User: The target is UPF0102 protein A3E39_00830, from Bacteria candidate phyla: MTQERRDLGARGEDLAADFFVKRGFRVIAKNWRCRAGEIDLVVLKGVDLRVIEVKTRKSLGAGYPEEAVTNRKLDHMEAVIVDFLEHHPGLPEDVHFDVLAIVIAPTGVPSFRYIPDIE

The starting antibody Fv, with heavy (HC) and light (LC) chains each numbered sequentially, is: VH: EVQLVESGGGLVQPGRSLRLSCTTSGFTFSDDQTSWFRQAPGKGLEWVGFIRSKSAGYTAEYAAFVKGRFTISRDDSRSIAYLQMTSLKPEDTAVYYCSRAYFYSPYRDYWGQGTLVTVSS VL: DILMTQTPLSLSVTPGQPASISCKSSQSVVDDDFAYFLYWYLQKPGQSPQLLIYEAEELASGVPERFSGSGSGTDFTLKIRRVEAEDVGVYYCMQVLQVPLTFGQGTKVEIK

In silico complex, binder last:
Amino acid sequence: MTQERRDLGARGEDLAADFFVKRGFRVIAKNWRCRAGEIDLVVLKGVDLRVIEVKTRKSLGAGYPEEAVTNRKLDHMEAVIVDFLEHHPGLPEDVHFDVLAIVIAPTGVPSFRYIPDIE
Amino acid sequence: EVQLVESGGGLVQPGRSLRLSCTTSGFTFSDDQTSWFRQAPGKGLEWVGFIRSKSAGYTAEYAAFVKGRFTISRDDSRSIAYLQMTSLKPEDTAVYYCSRAYFYSPYRDYWGQGTLVTVSS
Amino acid sequence: DILMTQTPLSLSVTPGQPASISCKSSQSVVDDDFAYFLYWYLQKPGQSPQLLIYEAEELASGVPERFSGSGSGTDFTLKIRRVEAEDVGVYYCMQVLQVPLTFGQGTKVEIK
């Protein structure tokens, strides 16, 4: 069970990376961690720098409304990205926060819903 | 580049057994799910079954018409998936395809060229 | 099991004219109002199937813009804006929501 949840999340992060690469983005970081917490994915296209919260579930599970990203969660993500930018000089300072929701069917097939600019 | 190649097809008498192989390259096979499909001559496509990745416990699912007679397995060290067929019937005559189409990346699919199995006296 | 029904089963088209193929499922292949588990494949003569459309509406890599998909719930459509000679073959819809995976009967597209 714990291994299964870790594997689903890793699968979701790989799928998310592919999603943005086909949209012309370059993956800058995956699973960046610092004292303030963790962010799932950072992608860049030109000066368009985006921090992606990746939400993955199986289709038979409970729904996940995108508005469930709380102000506290968003504050957490902002703190982590500040630390990230300090460790990666030269990146754009204007950062966008997005959600990518991924549903995995019982067949293993993924489906995507992209919610840009959640703040 | 991603490749899948089916092999092991041929002419076989009813009631006999045959093992098909799907030899893969160009991707990390152990992270992936492999599907088998078939197509009888002049007919439509049918799903045969699939086997999940190592991280999903290597579980397999099968179409009702082949359940109990066919077994899907894999050897991750050699990047090969197998379709073991037993109690073959004339109705099993088809071109058999392996695929990693939509389970890893729905943006692209990858299918082998197929291998023909003919079940006839 | 989800039964997939395609119409027509055969279609003869003058080059440059549009074509439209219907696919109906016996139950919804949509989860959470956004997750569309409906795929379209083309099998050209003598070739393996190739993915044209995933998630009902999204073009697969390398697929020309003349192809489009639409629909929701149980009713889906594949359209070819202007049919070309290379579009000849059998078109299949497939649901990928639940086991067993199921295809429509196929629609043979020919040039007349």

Reply: Every structure and outcome here is a computed prediction, not a laboratory measurement.

User: Do LC Asp32Gly and LC Phe34Trp reduce the binder's affinity for the target?

Reply: No, they raise its predicted affinity. LC Trp34 keeps phenylalanine's contacts with target strand residues Val103, Phe112 and Arg113, adds Ala101 and Ser111, and hydrogen-bonds to Glu66. The larger ring plausibly outweighs the salt bridge lost between LC Asp32 and target Arg57. Both edits enter the running best.

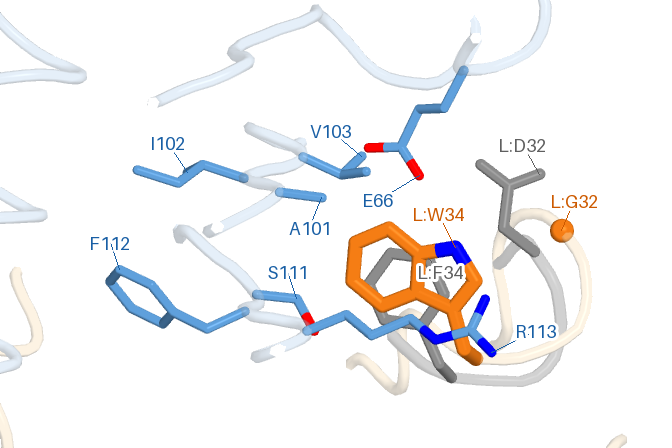
LC Phe34Trp and Asp32Gly by target Glu66, Val103 and Phe112, with old side chains gray, new ones orange and target residues blue. These views use one predicted model apiece and draw its polar contacts as dashes; the discussion ignores those that don't recur across predictions.

User: Could HC Tyr102Phe, HC Phe103Ile and LC Val96Ala cost the binder some grip?

Reply: No, the modelled grip stays about as before, so they are not kept. The HC replacements give up firm contacts with target Val109 and Arg11. LC Ala96 still meets target Val109 and hydrogen-bonds to Thr107 through its own backbone, which needs no particular side chain.

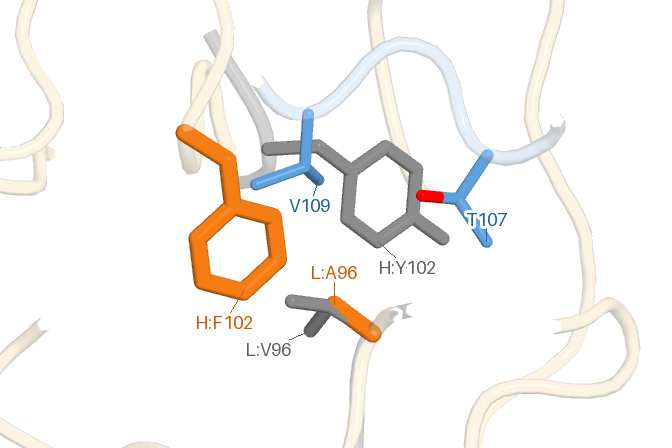
LC Val96Ala and HC Tyr102Phe near target Thr107 and Val109.

User: What's the likely effect of HC Phe103Tyr, HC Ser105Asp and LC Val99Ile?

Reply: Likely a gain in binding, and all three join the running best. HC Tyr103 adds hydrogen bonds to target helix residue Arg11, which phenylalanine only leaned against. HC Asp105 trades a hydrogen bond with target Asp18 for a salt bridge to Lys22, though Asp18's like charge stays close. LC Ile99 rests on target Thr107, which valine just grazed. Any of these could contribute.

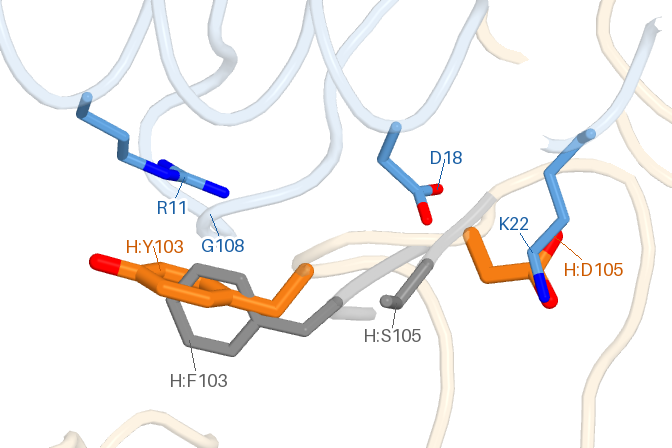
HC Phe103Tyr and Ser105Asp near target Arg11, Asp18 and Lys22.

User: Is the candidate with HC Tyr102Pro and LC Leu101Ile better, worse or the same as the running best?

Reply: About the same in prediction, so the running best stands. HC Pro102 retains the contact with target Val109, and LC Ile101 the one with Thr107. Nonpolar contact seems sufficient at both positions.

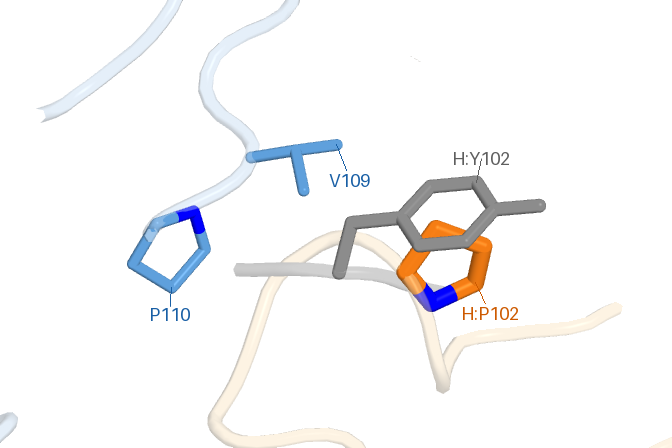
HC Tyr102Pro beside target Val109 and Pro110.

User: Do HC Ala56Glu and LC Leu101Ile reduce affinity?

Reply: No, predicted affinity is essentially unchanged, and neither is kept. HC Ala56 had no steady contact, and glutamate only brushes target Arg11, without a salt bridge. LC Ile101 again stands in for leucine against target Thr107.

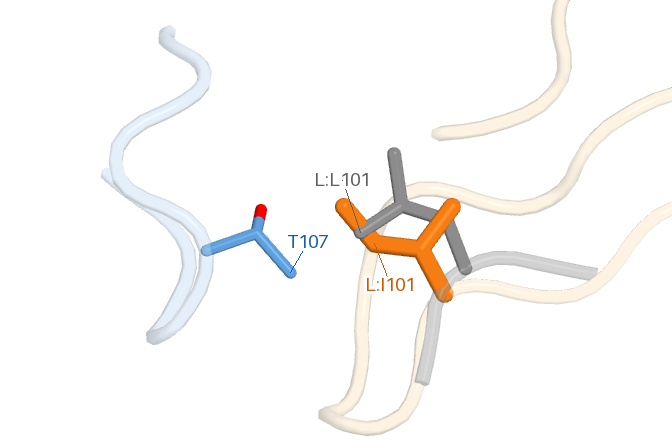
LC Leu101Ile beside target Thr107.

User: Could HC Tyr103Asp and LC Trp34Gly cost some grip?

Reply: Yes, the modelled grip loosens, and both are dropped. HC Asp103 replaces tyrosine's packing and hydrogen bonds at target Arg11 with a salt bridge. LC Gly34 gives up tryptophan's broad coverage of the target strands, merely skimming Ser111. That uncovered surface is a likely cause, though the edits are not separated.

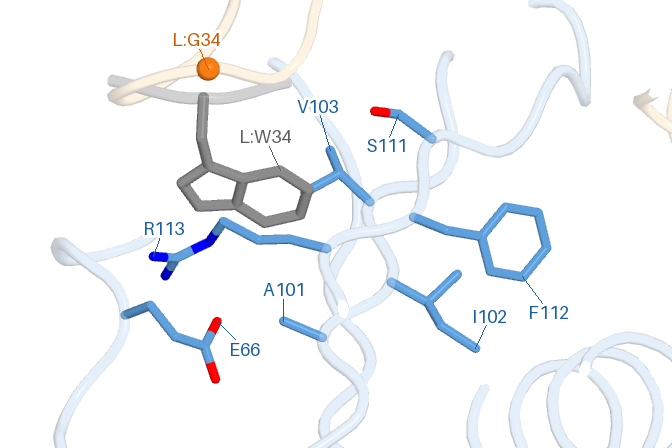
LC Trp34Gly facing target Glu66, Ala101 to Val103, and Ser111 to Arg113.

User: What's the likely effect of HC Asp105Leu, LC Gly32Glu and LC Ile99Lys?

Reply: Likely a large loss in binding, so none is kept. No reliable bound arrangement emerges, leaving the new contacts unknown. HC Leu105 cannot form the salt bridge to target Lys22, LC Lys99 puts charge where isoleucine met target Thr107, and LC Glu32 adds bulk and charge near target Arg57 and Gly63. Which matters most is unresolved.

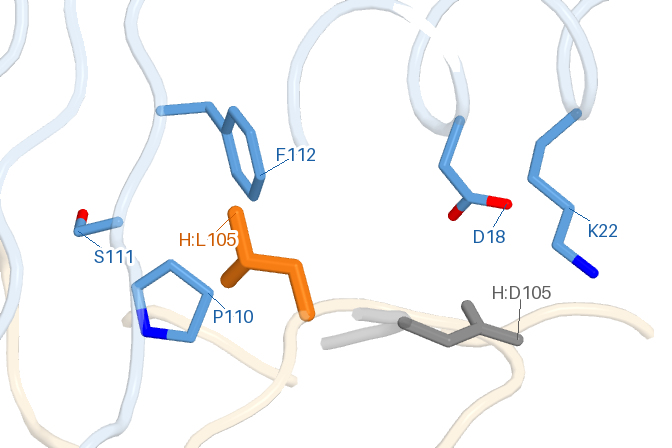
HC Asp105Leu laid onto the earlier design's pose, near target Asp18, Lys22 and Phe112.

User: How does the candidate with HC Tyr107Leu and LC Ala35Tyr compare with the running best?

Reply: It is predicted to bind about equally, and is not adopted. LC Tyr35 spreads from alanine's contact with target Val103 across both strands and hydrogen-bonds to Glu67. However, HC Leu107 loses tyrosine's contact with target Lys22, and LC Asp31 loses packing against target Ser59 and Val103. Gains and losses may cancel.

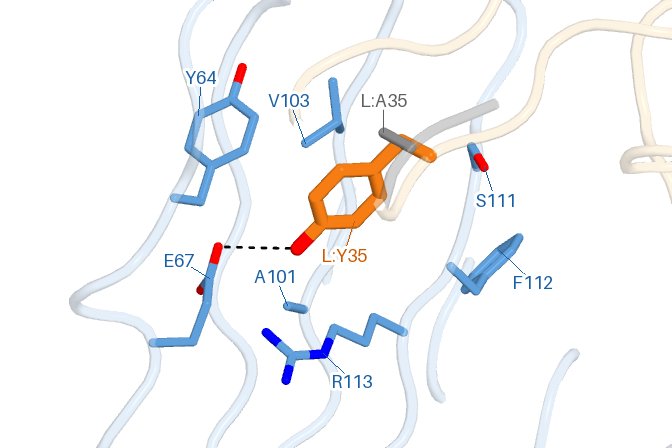
LC Ala35Tyr among target Glu67, Val103, Phe112 and Arg113.

User: Do HC Gln33Ile, HC Tyr102Pro and LC Tyr36Lys reduce affinity?

Reply: No, computed affinity stays about level, as does the running best. HC Ile33 loses glutamine's hydrogen bond to the target Thr107 backbone, suggesting that bond is dispensable. HC Pro102 still meets target Val109, and LC Lys36, like tyrosine, hardly reaches target Ser111.

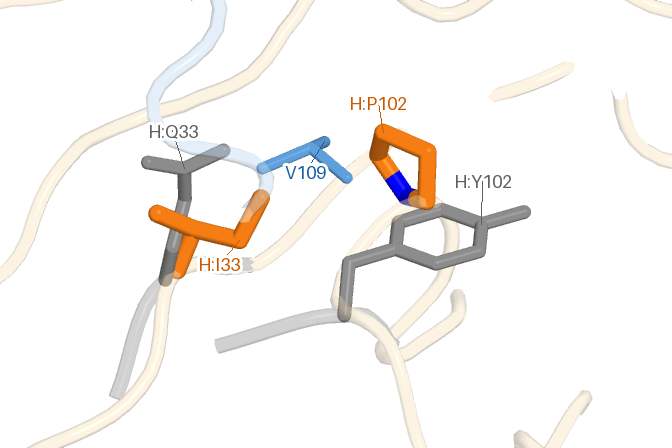
HC Tyr102Pro and Gln33Ile with target Val109, the old binder laid onto the new pose.

User: Could HC Tyr104Arg, LC Val30Ala and LC Tyr54Asp cost some grip?

Reply: Yes, the predicted grip loosens, so they are discarded. HC Tyr104 lay against target helix residue Leu15, whereas arginine only grazes Pro110 and Phe112. The LC edits remove faint contacts with target Gly61 and Arg23. Losing the hydrophobic contact with Leu15 is a plausible explanation, but it is not isolated.

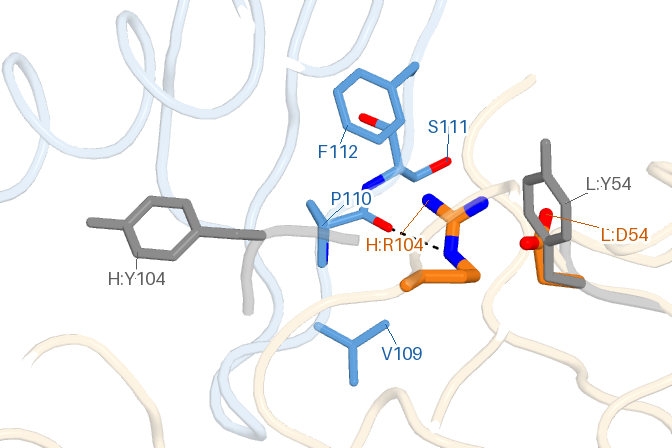
HC Tyr104Arg and LC Tyr54Asp with target Val109 to Phe112, the old binder laid onto the new pose.

User: What's the likely effect of LC Asp31Ile and LC Gly32Ala?

Reply: Likely no real change in binding, and neither is carried forward. LC Ile31 loses aspartate's salt bridge to target Arg57 and hydrogen bonds to Ser59 and Gly63. It still touches target Ser59 and Val103 and, along with LC Ala32, reaches target Tyr64. Nonpolar packing apparently compensates.

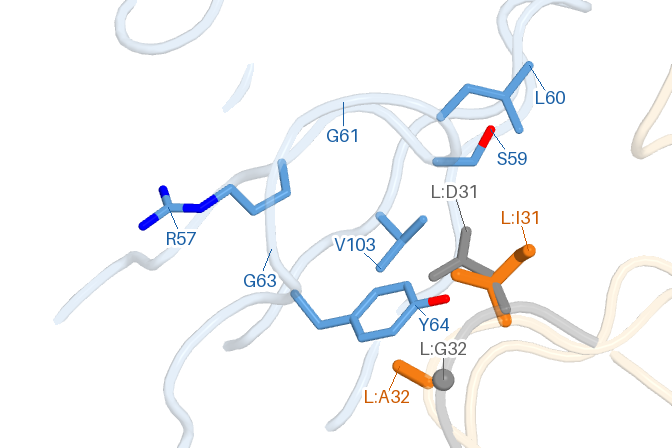
LC Asp31Ile and Gly32Ala near target Arg57, Ser59 and Tyr64.

User: Is the candidate with just HC Tyr102Pro and LC Tyr36Lys better, worse or the same?

Reply: Much the same in prediction, so the running best remains. HC Pro102 preserves the contact with target Val109, and LC Lys36 stays marginal at target Ser111. Neither position seems to need its aromatic ring.

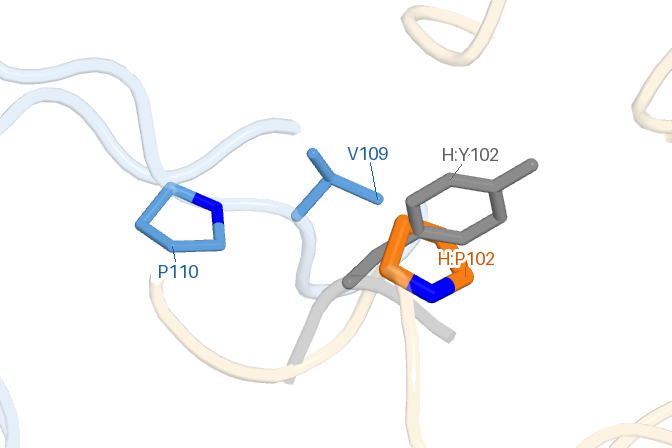
HC Tyr102Pro next to target Val109 and Pro110.

User: Do HC Tyr107Arg and LC Glu55Lys reduce affinity?

Reply: Yes, they reduce predicted affinity and are left out. HC Arg107 exchanges packing against target Lys22 for a hydrogen bond to its backbone, and sits near positively charged Arg23. LC Lys55 keeps the hydrogen bond to the target Phe112 backbone but loses contact with Ser111. Charge repulsion may contribute to the loss.

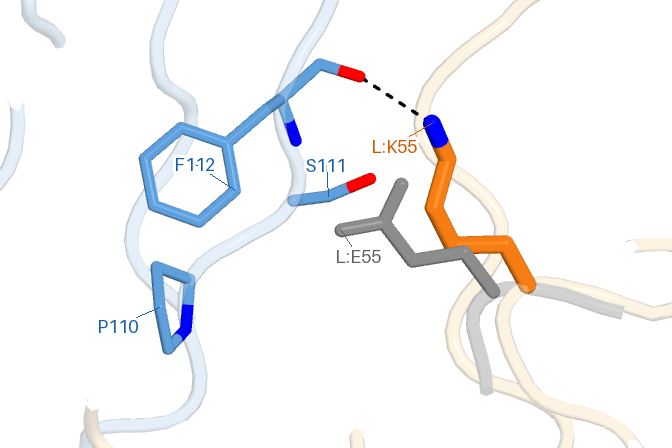
LC Glu55Lys beside target Pro110, Ser111 and Phe112.

User: Could HC Tyr103Trp and LC Phe37Arg cost some grip?

Reply: Yes, the modelled grip loosens greatly, and neither is kept. HC Trp103 loses tyrosine's hold on target Arg11. LC Arg37 replaces phenylalanine's packing against target Val103, Val109 and Ser111 with hydrogen bonds, while LC Asp31 loses its salt bridge to target Arg57. Placing a charge on this largely nonpolar patch may cost more than the bonds return.

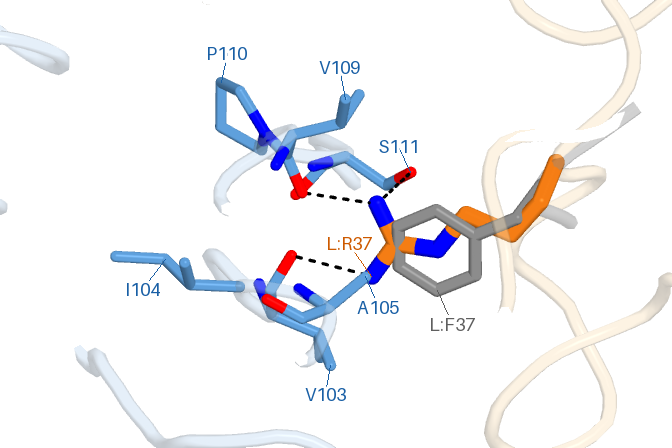
LC Phe37Arg among target Val103, Ala105, Val109 and Ser111.

User: What's the likely effect of HC Tyr103Ile and LC Tyr39Phe?

Reply: Likely no real change in binding, so the running best holds. HC Ile103 loses its side-chain hydrogen bond to target Arg11 but keeps the backbone one and the packing, and adds Gly108. LC Phe39 still meets target Val109. Neither hydroxyl appears essential.

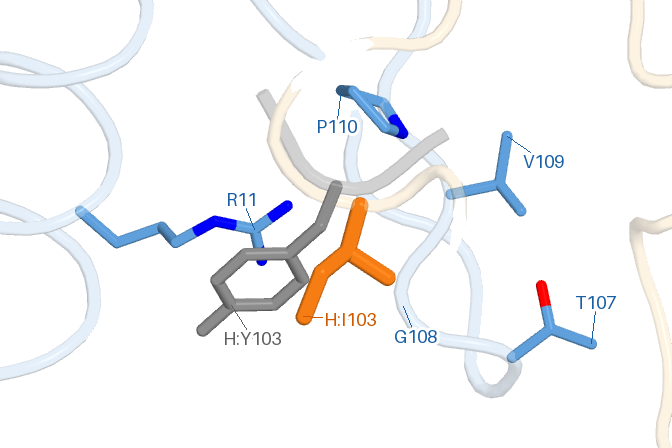
HC Tyr103Ile near target Arg11 and Gly108.

User: Which design is best overall?

Reply: The third candidate, carrying LC Asp32Gly, Phe34Trp and Val99Ile with HC Phe103Tyr and Ser105Asp. It is predicted to bind far better than the start, with moderate confidence in its interface: VH: EVQLVESGGGLVQPGRSLRLSCTTSGFTFSDDQTSWFRQAPGKGLEWVGFIRSKSAGYTAEYAAFVKGRFTISRDDSRSIAYLQMTSLKPEDTAVYYCSRAYYYDPYRDYWGQGTLVTVSS VL: DILMTQTPLSLSVTPGQPASISCKSSQSVVDGDWAYFLYWYLQKPGQSPQLLIYEAEELASGVPERFSGSGSGTDFTLKIRRVEAEDVGVYYCMQVLQIPLTFGQGTKVEIK

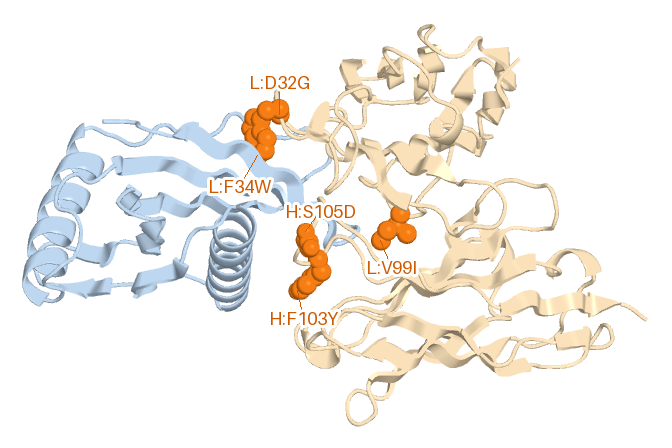
The final complex, target pale blue and binder pale orange, with side chains that differ from the start as orange spheres.

User: What does this target want from a binder?

Reply: The predictions favor aromatic cover on the target strands, with tryptophan at LC 34 over Val103, Phe112 and Arg113, and phenylalanine at LC 37 against Val103, Ala105 and Val109. Around target Thr107 and Val109, they favor uncharged packing from LC 39, 96, 99 and 101 and HC 102, with some freedom in shape.

Along the target's helical face, they favor tyrosine or isoleucine at HC 103 against Arg11, tyrosine at HC 104 against Leu15, and aspartate at HC 105 paired with Lys22. LC 31 can offer either polar bonds or nonpolar packing.

They argue against stripping the ring from LC 34, enlarging HC 103 to tryptophan, and adding positive charge at LC 37, 55 or 99 or HC 104 or 107. Each of these came with other edits, so individual blame remains an inference.